Engineer: The target is myocilin: MQEEIQKQLEKLIEYNEKTNQEAILLGKLIQAENWLEAEEHQLGLQRELAVLQKEYEALKVAIGENNTLQQWQRTLTPAENVLINERKGLLLEKEAALRVSVQENQIKTEMQLAFSEHMVDVITGHHAETQAENNMMINETF

The starting minibinder is: MSRRRFRRLAIFAAYDAALVRLLSAGVDLDDDDDDDSRRRRARRERELRRAERRYLRALAEEAR

Structure prediction before any mutation:
């Protein structure tokens, strides 16, 4: 039981780290404005997150879905808990790194979107075009 | 790159961030059964649901 949970924590550590590598690469592609590869990599990141989600669900099942990990640890000896706590500490570290990377990607894409919308507003302000059309907009936006 | 593409990437990135924040909730090492912990989890769940609705709408628009 304790060995199984330890192995599941080790999988989560590995998959958080692997997913973070994908998130970091996506961020680099966005920053380099390599949009074709960024879209392709986004699909890969979504696949990694789906795997990660399944591994978290597997851990929930193993500890008992009504338990937190801390509650489950109350069934362990102090020596067993040392081994589990070592994995918990490393998992927290990897989880934090992944959270930072995906948050940075969110910020980068929001900045690119805002810039794109600003450039549209500048162009539209000079030569307004919509499906409703140029003639209706000319007097209001120049 | 078109504004639609930037919007899709932003929506997907927001979904990823919300999902990552929620995934660790079941194994939160400092989590306990108090009001603050329950409020944090509920907030993360609401954020994910909002991001998920935008994500699903973006997918539906892409399929058209």
């Amino acid at each position: 039981m304790q060995e199984e949970i330890q192995k599941q924590l080790e999988k989560l550590i590995e998959y958080n780290e692997k997913t973070n590598q994908e998130a970091i690469l996506l961020g680099k592609l966005i920053q380099a404005e390599n949009w074709l590869e960024a879209e392709e990599h986004q699909l890969g990141l979504q696949r990694e997150l789906a795997v990660l989600q399944k591994e978290y669900e597997a851990l929930k099942v193993a500890i008992g879905e009504n338990n937190t990990l801390q509650q489950w640890q109350r069934t362990l000896t102090p020596a067993e808990n040392v081994l589990i706590n070592e994995r918990k500490g490393l998992l927290l570290e990897k989880e934090a790194a992944l959270r930072v990377s995906v948050q940075e990607n969110q910020i980068k894409t929001e900045m690119q979107l805002a810039f794109s919308e600003h450039m549209v507003d500048v162009i539209t302000g000079h030569h307004a075009e919509t499906q409703a059309e140029n003639n209706m907009m000319i007097n209001e936006t120049f | 790159m078109s504004r639609r593409r930037f919007r899709r990437l932003a929506i997907f990135a927001a979904y990823d961030a919300a999902l990552v924040r929620l995934l660790s909730a079941g194994v939160d090492l400092d989590d306990d059964d108090d009001d603050d912990s329950r409020r944090r989890r509920a907030r993360r769940e609401r954020e994910l649901r909002r991001a998920e609705r935008r994500y699903l709408r973006a997918l539906a628009e892409e399929a058209r």

Analyst: All structures and outcomes here are model predictions, not laboratory measurements.

Engineer: What do R5K and F6D do in the binder's first helix?

Analyst: Predicted binding is far weaker. In the parent, Arg5 forms a salt bridge with target Glu39, and Phe6 rests against target Trp35, Leu113 and Ser116. The variant cannot be placed reliably on the target. Putting a charge on that largely hydrophobic patch is a likely cause, though the substitutions are not tested separately.

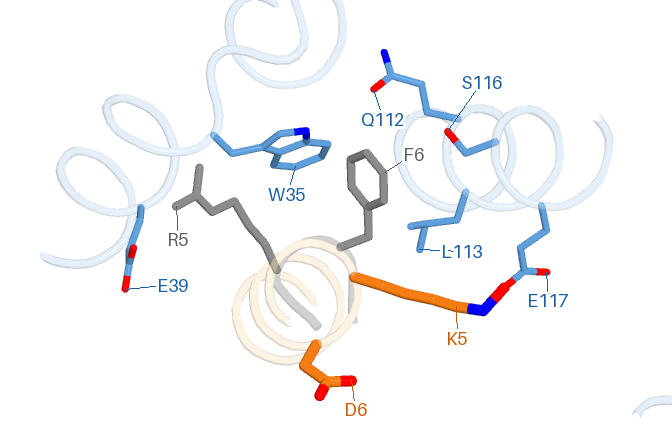
R5K and F6D near target Trp35, Glu39 and Leu113, with old side chains gray, new ones orange and target residues blue. These views use one predicted model apiece and draw its polar contacts as dashes; the text follows the consensus of the predictions, so the two can differ.

Engineer: What about R3W and S24Y, at opposite ends of that helix?

Analyst: This is a poorer predicted binder. Trp3 keeps arginine's contact with target Glu117 and adds Leu113 and Ser116. Ser24 only grazes target Glu95 and Arg99, whereas Tyr24 lies against both and Tyr56, and hydrogen-bonds to target Asn16. These added contacts do not explain the decline.

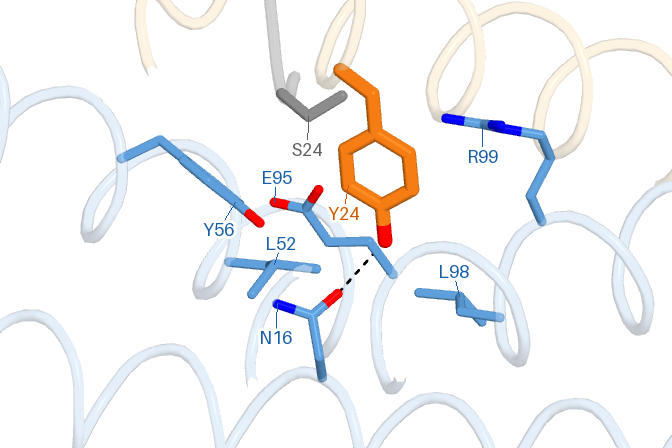
S24Y among target Asn16, Tyr56, Glu95 and Arg99.

Engineer: And V20E with L23I, in the same helix?

Analyst: Predicted binding is reduced. Ile23 keeps leucine's target partners, Leu52, Gln53 and Tyr56. Glu20 gains a salt bridge with target Arg99, but binder positions 20 and 17 both lose target Val102. The charge pair may not repay the lost hydrophobic contact.

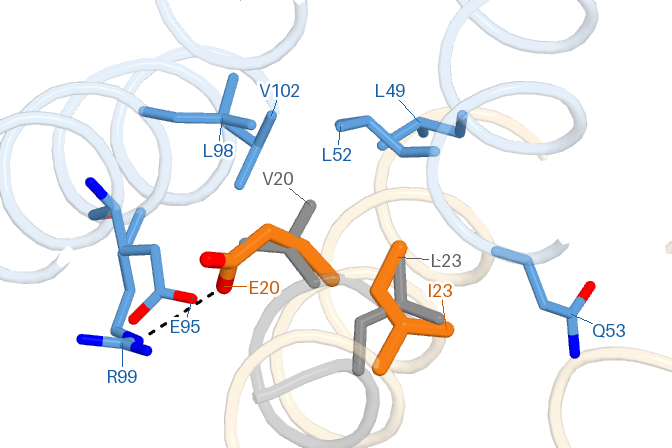
V20E and L23I near target Leu52, Gln53, Arg99 and Val102.

Engineer: How does L9F fare, earlier in the helix?

Analyst: Predicted binding is about unchanged. Leu9 touches target Trp35 and Glu39, and the larger ring also reaches Ile30, Ala38, Gln42 and Thr109. Losses elsewhere, including binder Asp16's hydrogen bond to target Gln42, may offset that.

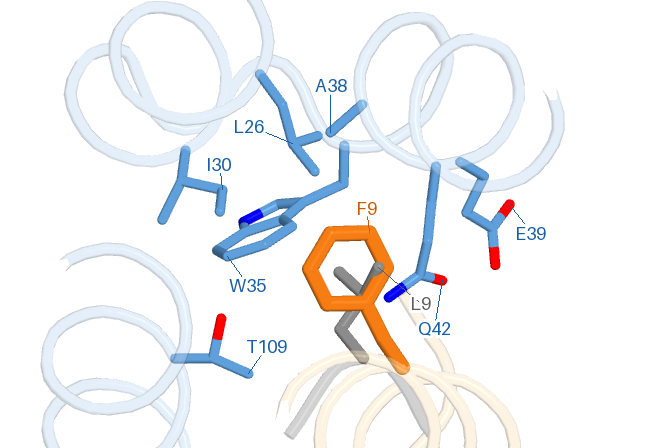
L9F among target Ile30, Trp35, Gln42 and Thr109.

Engineer: And L9M at the same position?

Analyst: It is predicted to be harmless, with no real gain. The flexible methionine trades target Trp35 for Ala38 and Gln42 while keeping Glu39. The site seems to accept several hydrophobic shapes, and the starting design remains the parent.

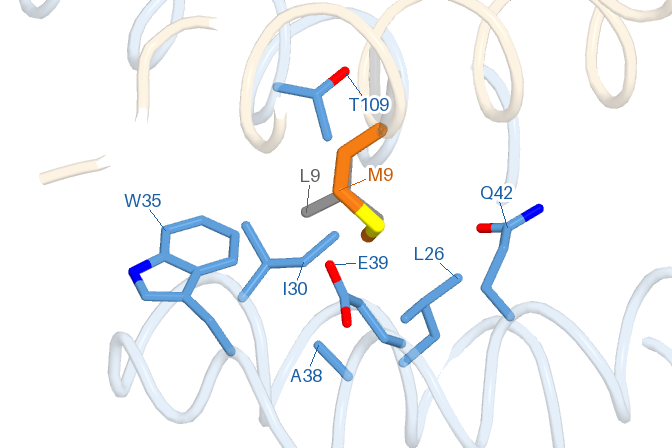
L9M beside target Trp35, Ala38, Glu39 and Gln42.

Engineer: What does A13L do, one turn along?

Analyst: Predicted binding is stronger. Ala13 contacts target Gln106 and Thr109, while leucine spans from Thr109 to Gln42. Binder Phe6 also gains target Thr109, and binder Arg7 gains target Leu113. The larger side chain probably fills space that alanine leaves empty. This becomes the parent.

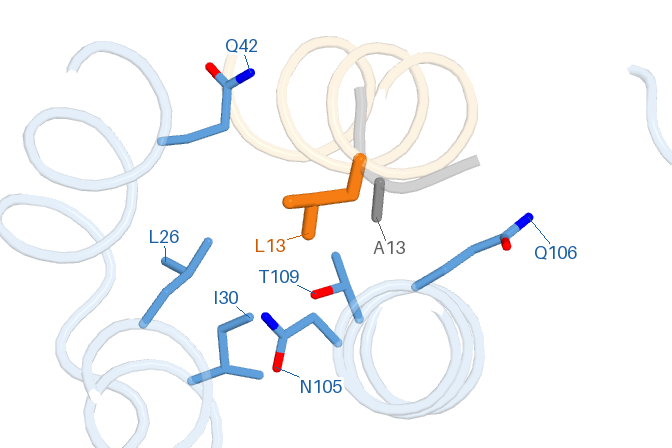
A13L among target Gln42, Gln106 and Thr109.

Engineer: How about R7S, near the start of the helix?

Analyst: Predicted binding stays about level. Arg7 lies against target Leu113 and forms a salt bridge with Glu117, whereas serine merely brushes Leu113. That bridge seems dispensable, perhaps because water competes for the charges. The parent keeps arginine.

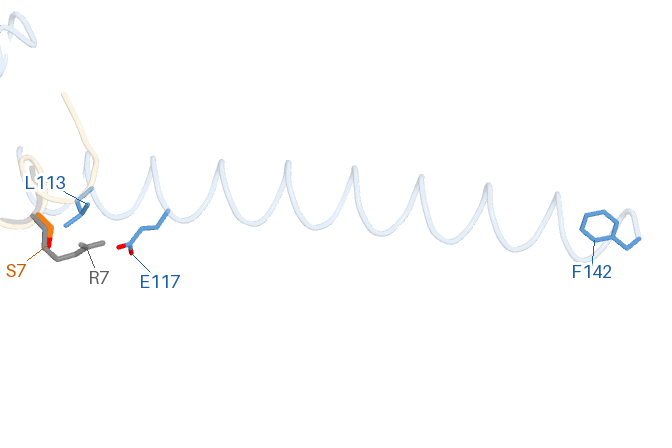
R7S near target Leu113 and Glu117.

Engineer: What happens with F12L, in the middle of the helix?

Analyst: The substitution is predicted to be harmless, but is not carried forward. Both side chains touch target Gln42, so the ring appears unnecessary there. Tyr55, on the binder's second helix, loses its hydrogen bond and packing with target Gln46 at no evident cost.

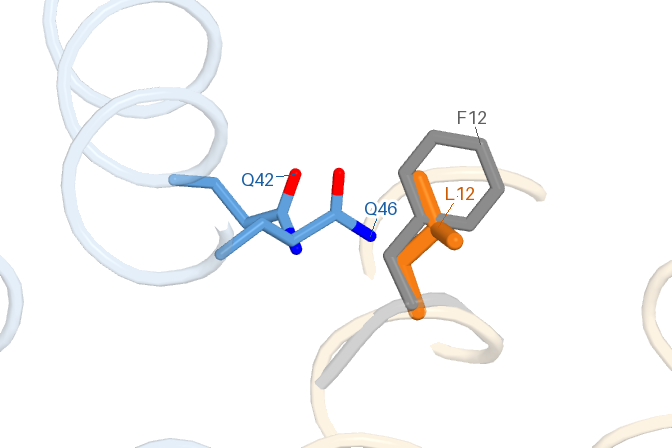
F12L beside target Gln42 and Gln46.

Engineer: And S24W together with G26Y, where the helix runs into the loop?

Analyst: The pair is predicted to be harmful. Ser24 touches target Glu95 and hydrogen-bonds to Arg99. Tryptophan contacts both and Leu92, with its hydrogen bond going to Glu95. Gly26 has no stable partner, while tyrosine reaches target Tyr56 and Glu57. Binder Ala17 loses target Val102, so the bulk may shift the helix, or the loop may need glycine's flexibility.

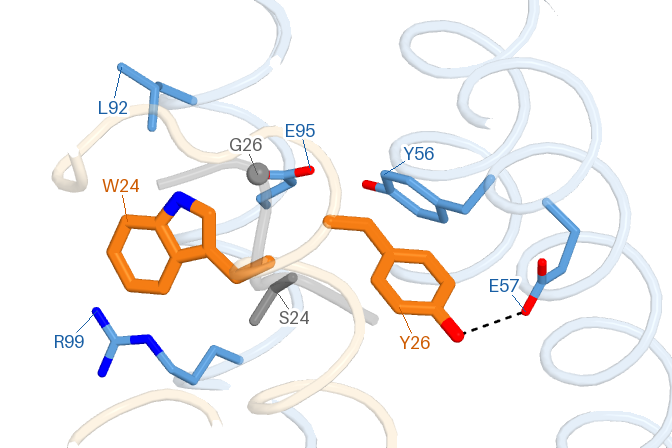
S24W and G26Y near target Tyr56, Glu57, Leu92 and Glu95.

Engineer: What about D30L, further into the loop?

Analyst: There is little change in predicted binding. Asp30 only skims target Gln70 and Leu92. Leucine meets target Leu59, and its backbone hydrogen-bonds to that of target Leu69. Binder Asp31 also pairs with target Lys88. The contacts do not explain why nothing is gained, and the parent stands.

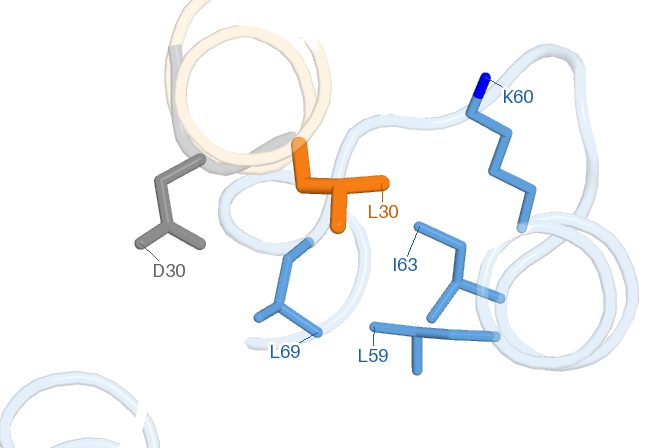
D30L near target Leu59 and Leu69, with the old binder laid onto the new pose.

Engineer: How do V27I and D30P fare in that loop?

Analyst: They give a better predicted binder, which becomes the parent. Val27 hardly reaches target Glu95, whereas isoleucine nestles against Leu69, Leu91, Leu92 and Glu95. Pro30 has no lasting target contact, and binder Asp28 gains a salt bridge with target Arg99. Hydrophobic packing or a loop stiffened by proline could be responsible, but this trial cannot separate them.

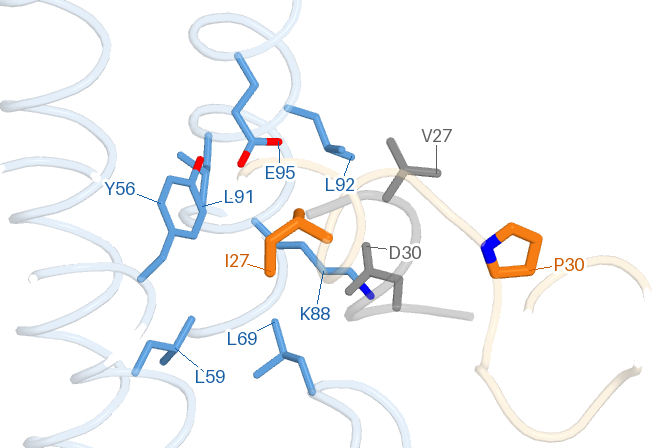
V27I and D30P near target Leu69, Leu91, Leu92 and Glu95.

Engineer: What does D28G do, between those positions?

Analyst: Predicted binding is improved. The salt bridge with target Arg99 disappears, and glycine makes only glancing contact with target Thr68. Contacts shift along the helix: binder Ala17, Leu19 and Ser24 gain target Gln106, Gln53 and Tyr56, respectively, while some others are lost. Glycine's backbone freedom may let the binder settle differently. This is the new parent.

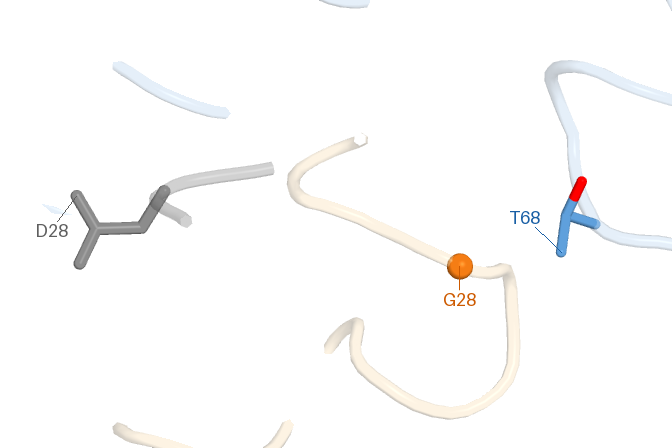
D28G near target Thr68, with the old binder laid onto the new pose.

Engineer: Back on the first helix, what about F12Y?

Analyst: Predicted binding is essentially the same. Tyrosine rests on target Gln42 just as phenylalanine does, and its hydroxyl finds no new partner. Phe12 stays.

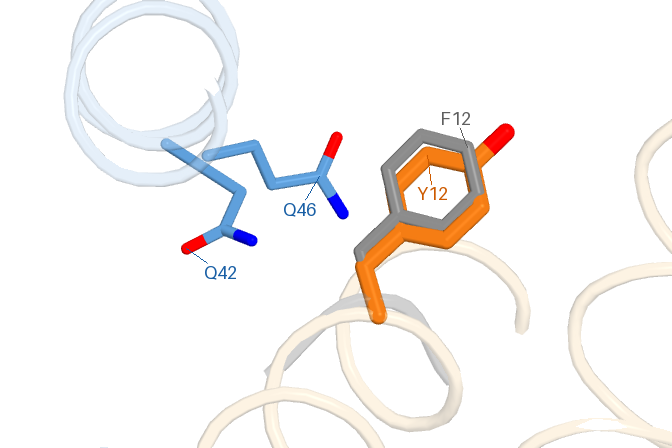
F12Y beside target Gln42 and Gln46.

Engineer: And M1Y at the binder's tip, with V20Y?

Analyst: This is a far poorer predicted binder. Tyr1 keeps methionine's target partners, Trp35 and Glu39, adding Leu36 and a hydrogen bond to Glu39. Val20 sits among target Leu49, Leu98, Arg99 and Val102. Tyrosine there loses Val102 and extends to target Asn16, Leu52 and Glu95. As with V20E, the site may prefer a compact hydrophobic residue, but both trials include another substitution.

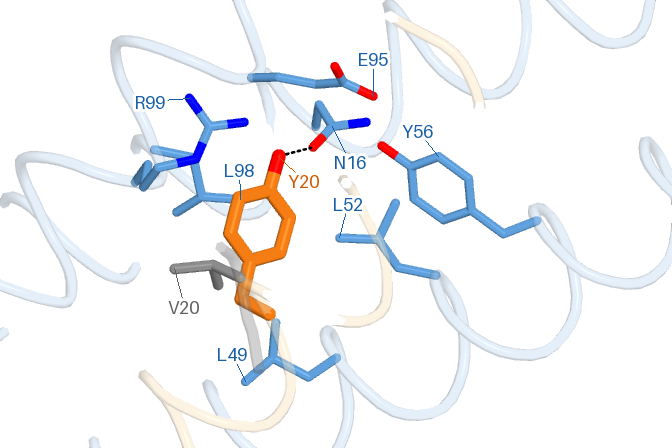
V20Y among target Asn16, Leu49, Leu52 and Leu98.

Engineer: What comes of F6W in the helix with D31Y in the loop?

Analyst: Predicted binding is greatly reduced. Trp6 retains target Trp35, Gln112 and Leu113 but loses Thr109, and binder Leu13 loses target Gln42. Tyr31 gives up aspartate's contact with target Gln70 and salt bridge with Lys88 for a hydrogen bond to Glu95. An oversized ring, the lost charge pair or both could be the cause.

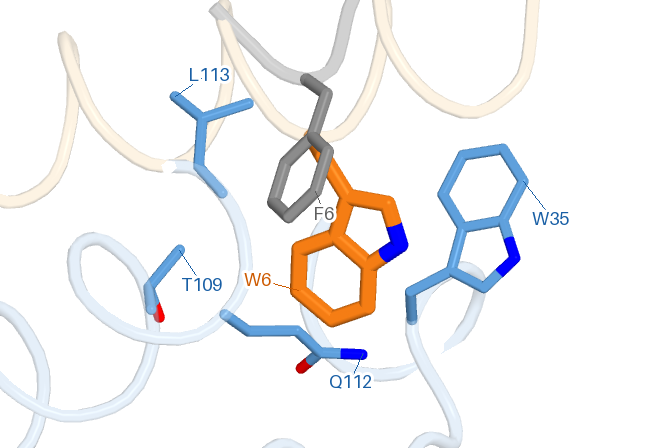
F6W among target Trp35, Thr109, Gln112 and Leu113.

Engineer: What happens with I27V, restoring the loop's valine?

Analyst: It is predicted to be harmless, and the parent is retained. Ile27 by now lies against target Tyr56, Leu59, Lys60 and Ile63, with a backbone hydrogen bond to Leu69. Valine keeps all but Tyr56, and binder Leu29 gains target Leu69. The extra methyl group seems to matter little in this version of the loop.

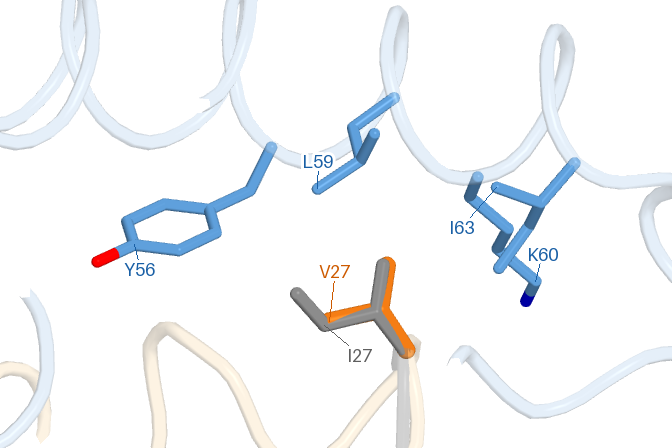
I27V beside target Tyr56, Leu59, Lys60 and Ile63.

Engineer: Which design is best overall?

Analyst: The one carrying A13L, V27I, D28G and D30P, a far better predicted binder than the start, with a confidently modelled interface: MSRRRFRRLAIFLAYDAALVRLLSAGIGLPDDDDDDSRRRRARRERELRRAERRYLRALAEEAR

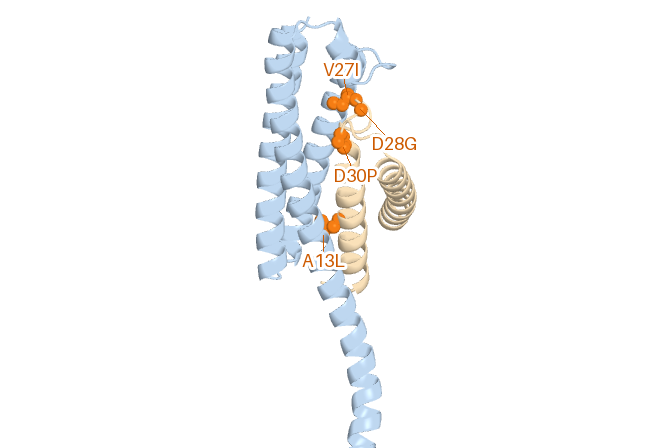
The final complex, with the target pale blue, the binder pale orange and the changed side chains as orange spheres.

Engineer: What does this target want from a binder?

Analyst: The predictions favor a helix with a closely fitted hydrophobic face. Binder Phe6 and Leu9 cover target Trp35 and Thr109, Leu13 reaches target Gln42 and Thr109, and Val20 sits against target Leu49, Leu98 and Val102. Leucine is favored over alanine at position 13, while positions 9 and 12 tolerate several sizeable, mostly nonpolar side chains. Around that face, binder Arg5 and Arg8 pair with target Glu39, and binder Asp31 with target Lys88, though their individual worth is untested.

In the loop, the predictions favor glycine at 28, alongside proline at 30 and either isoleucine or valine at 27. They disfavor the variants with aspartate or tryptophan at 6, glutamate or tyrosine at 20, or large aromatics at 24, with the caution that each comes with a second substitution. Extra contacts and salt bridges alone do not ensure stronger predicted binding.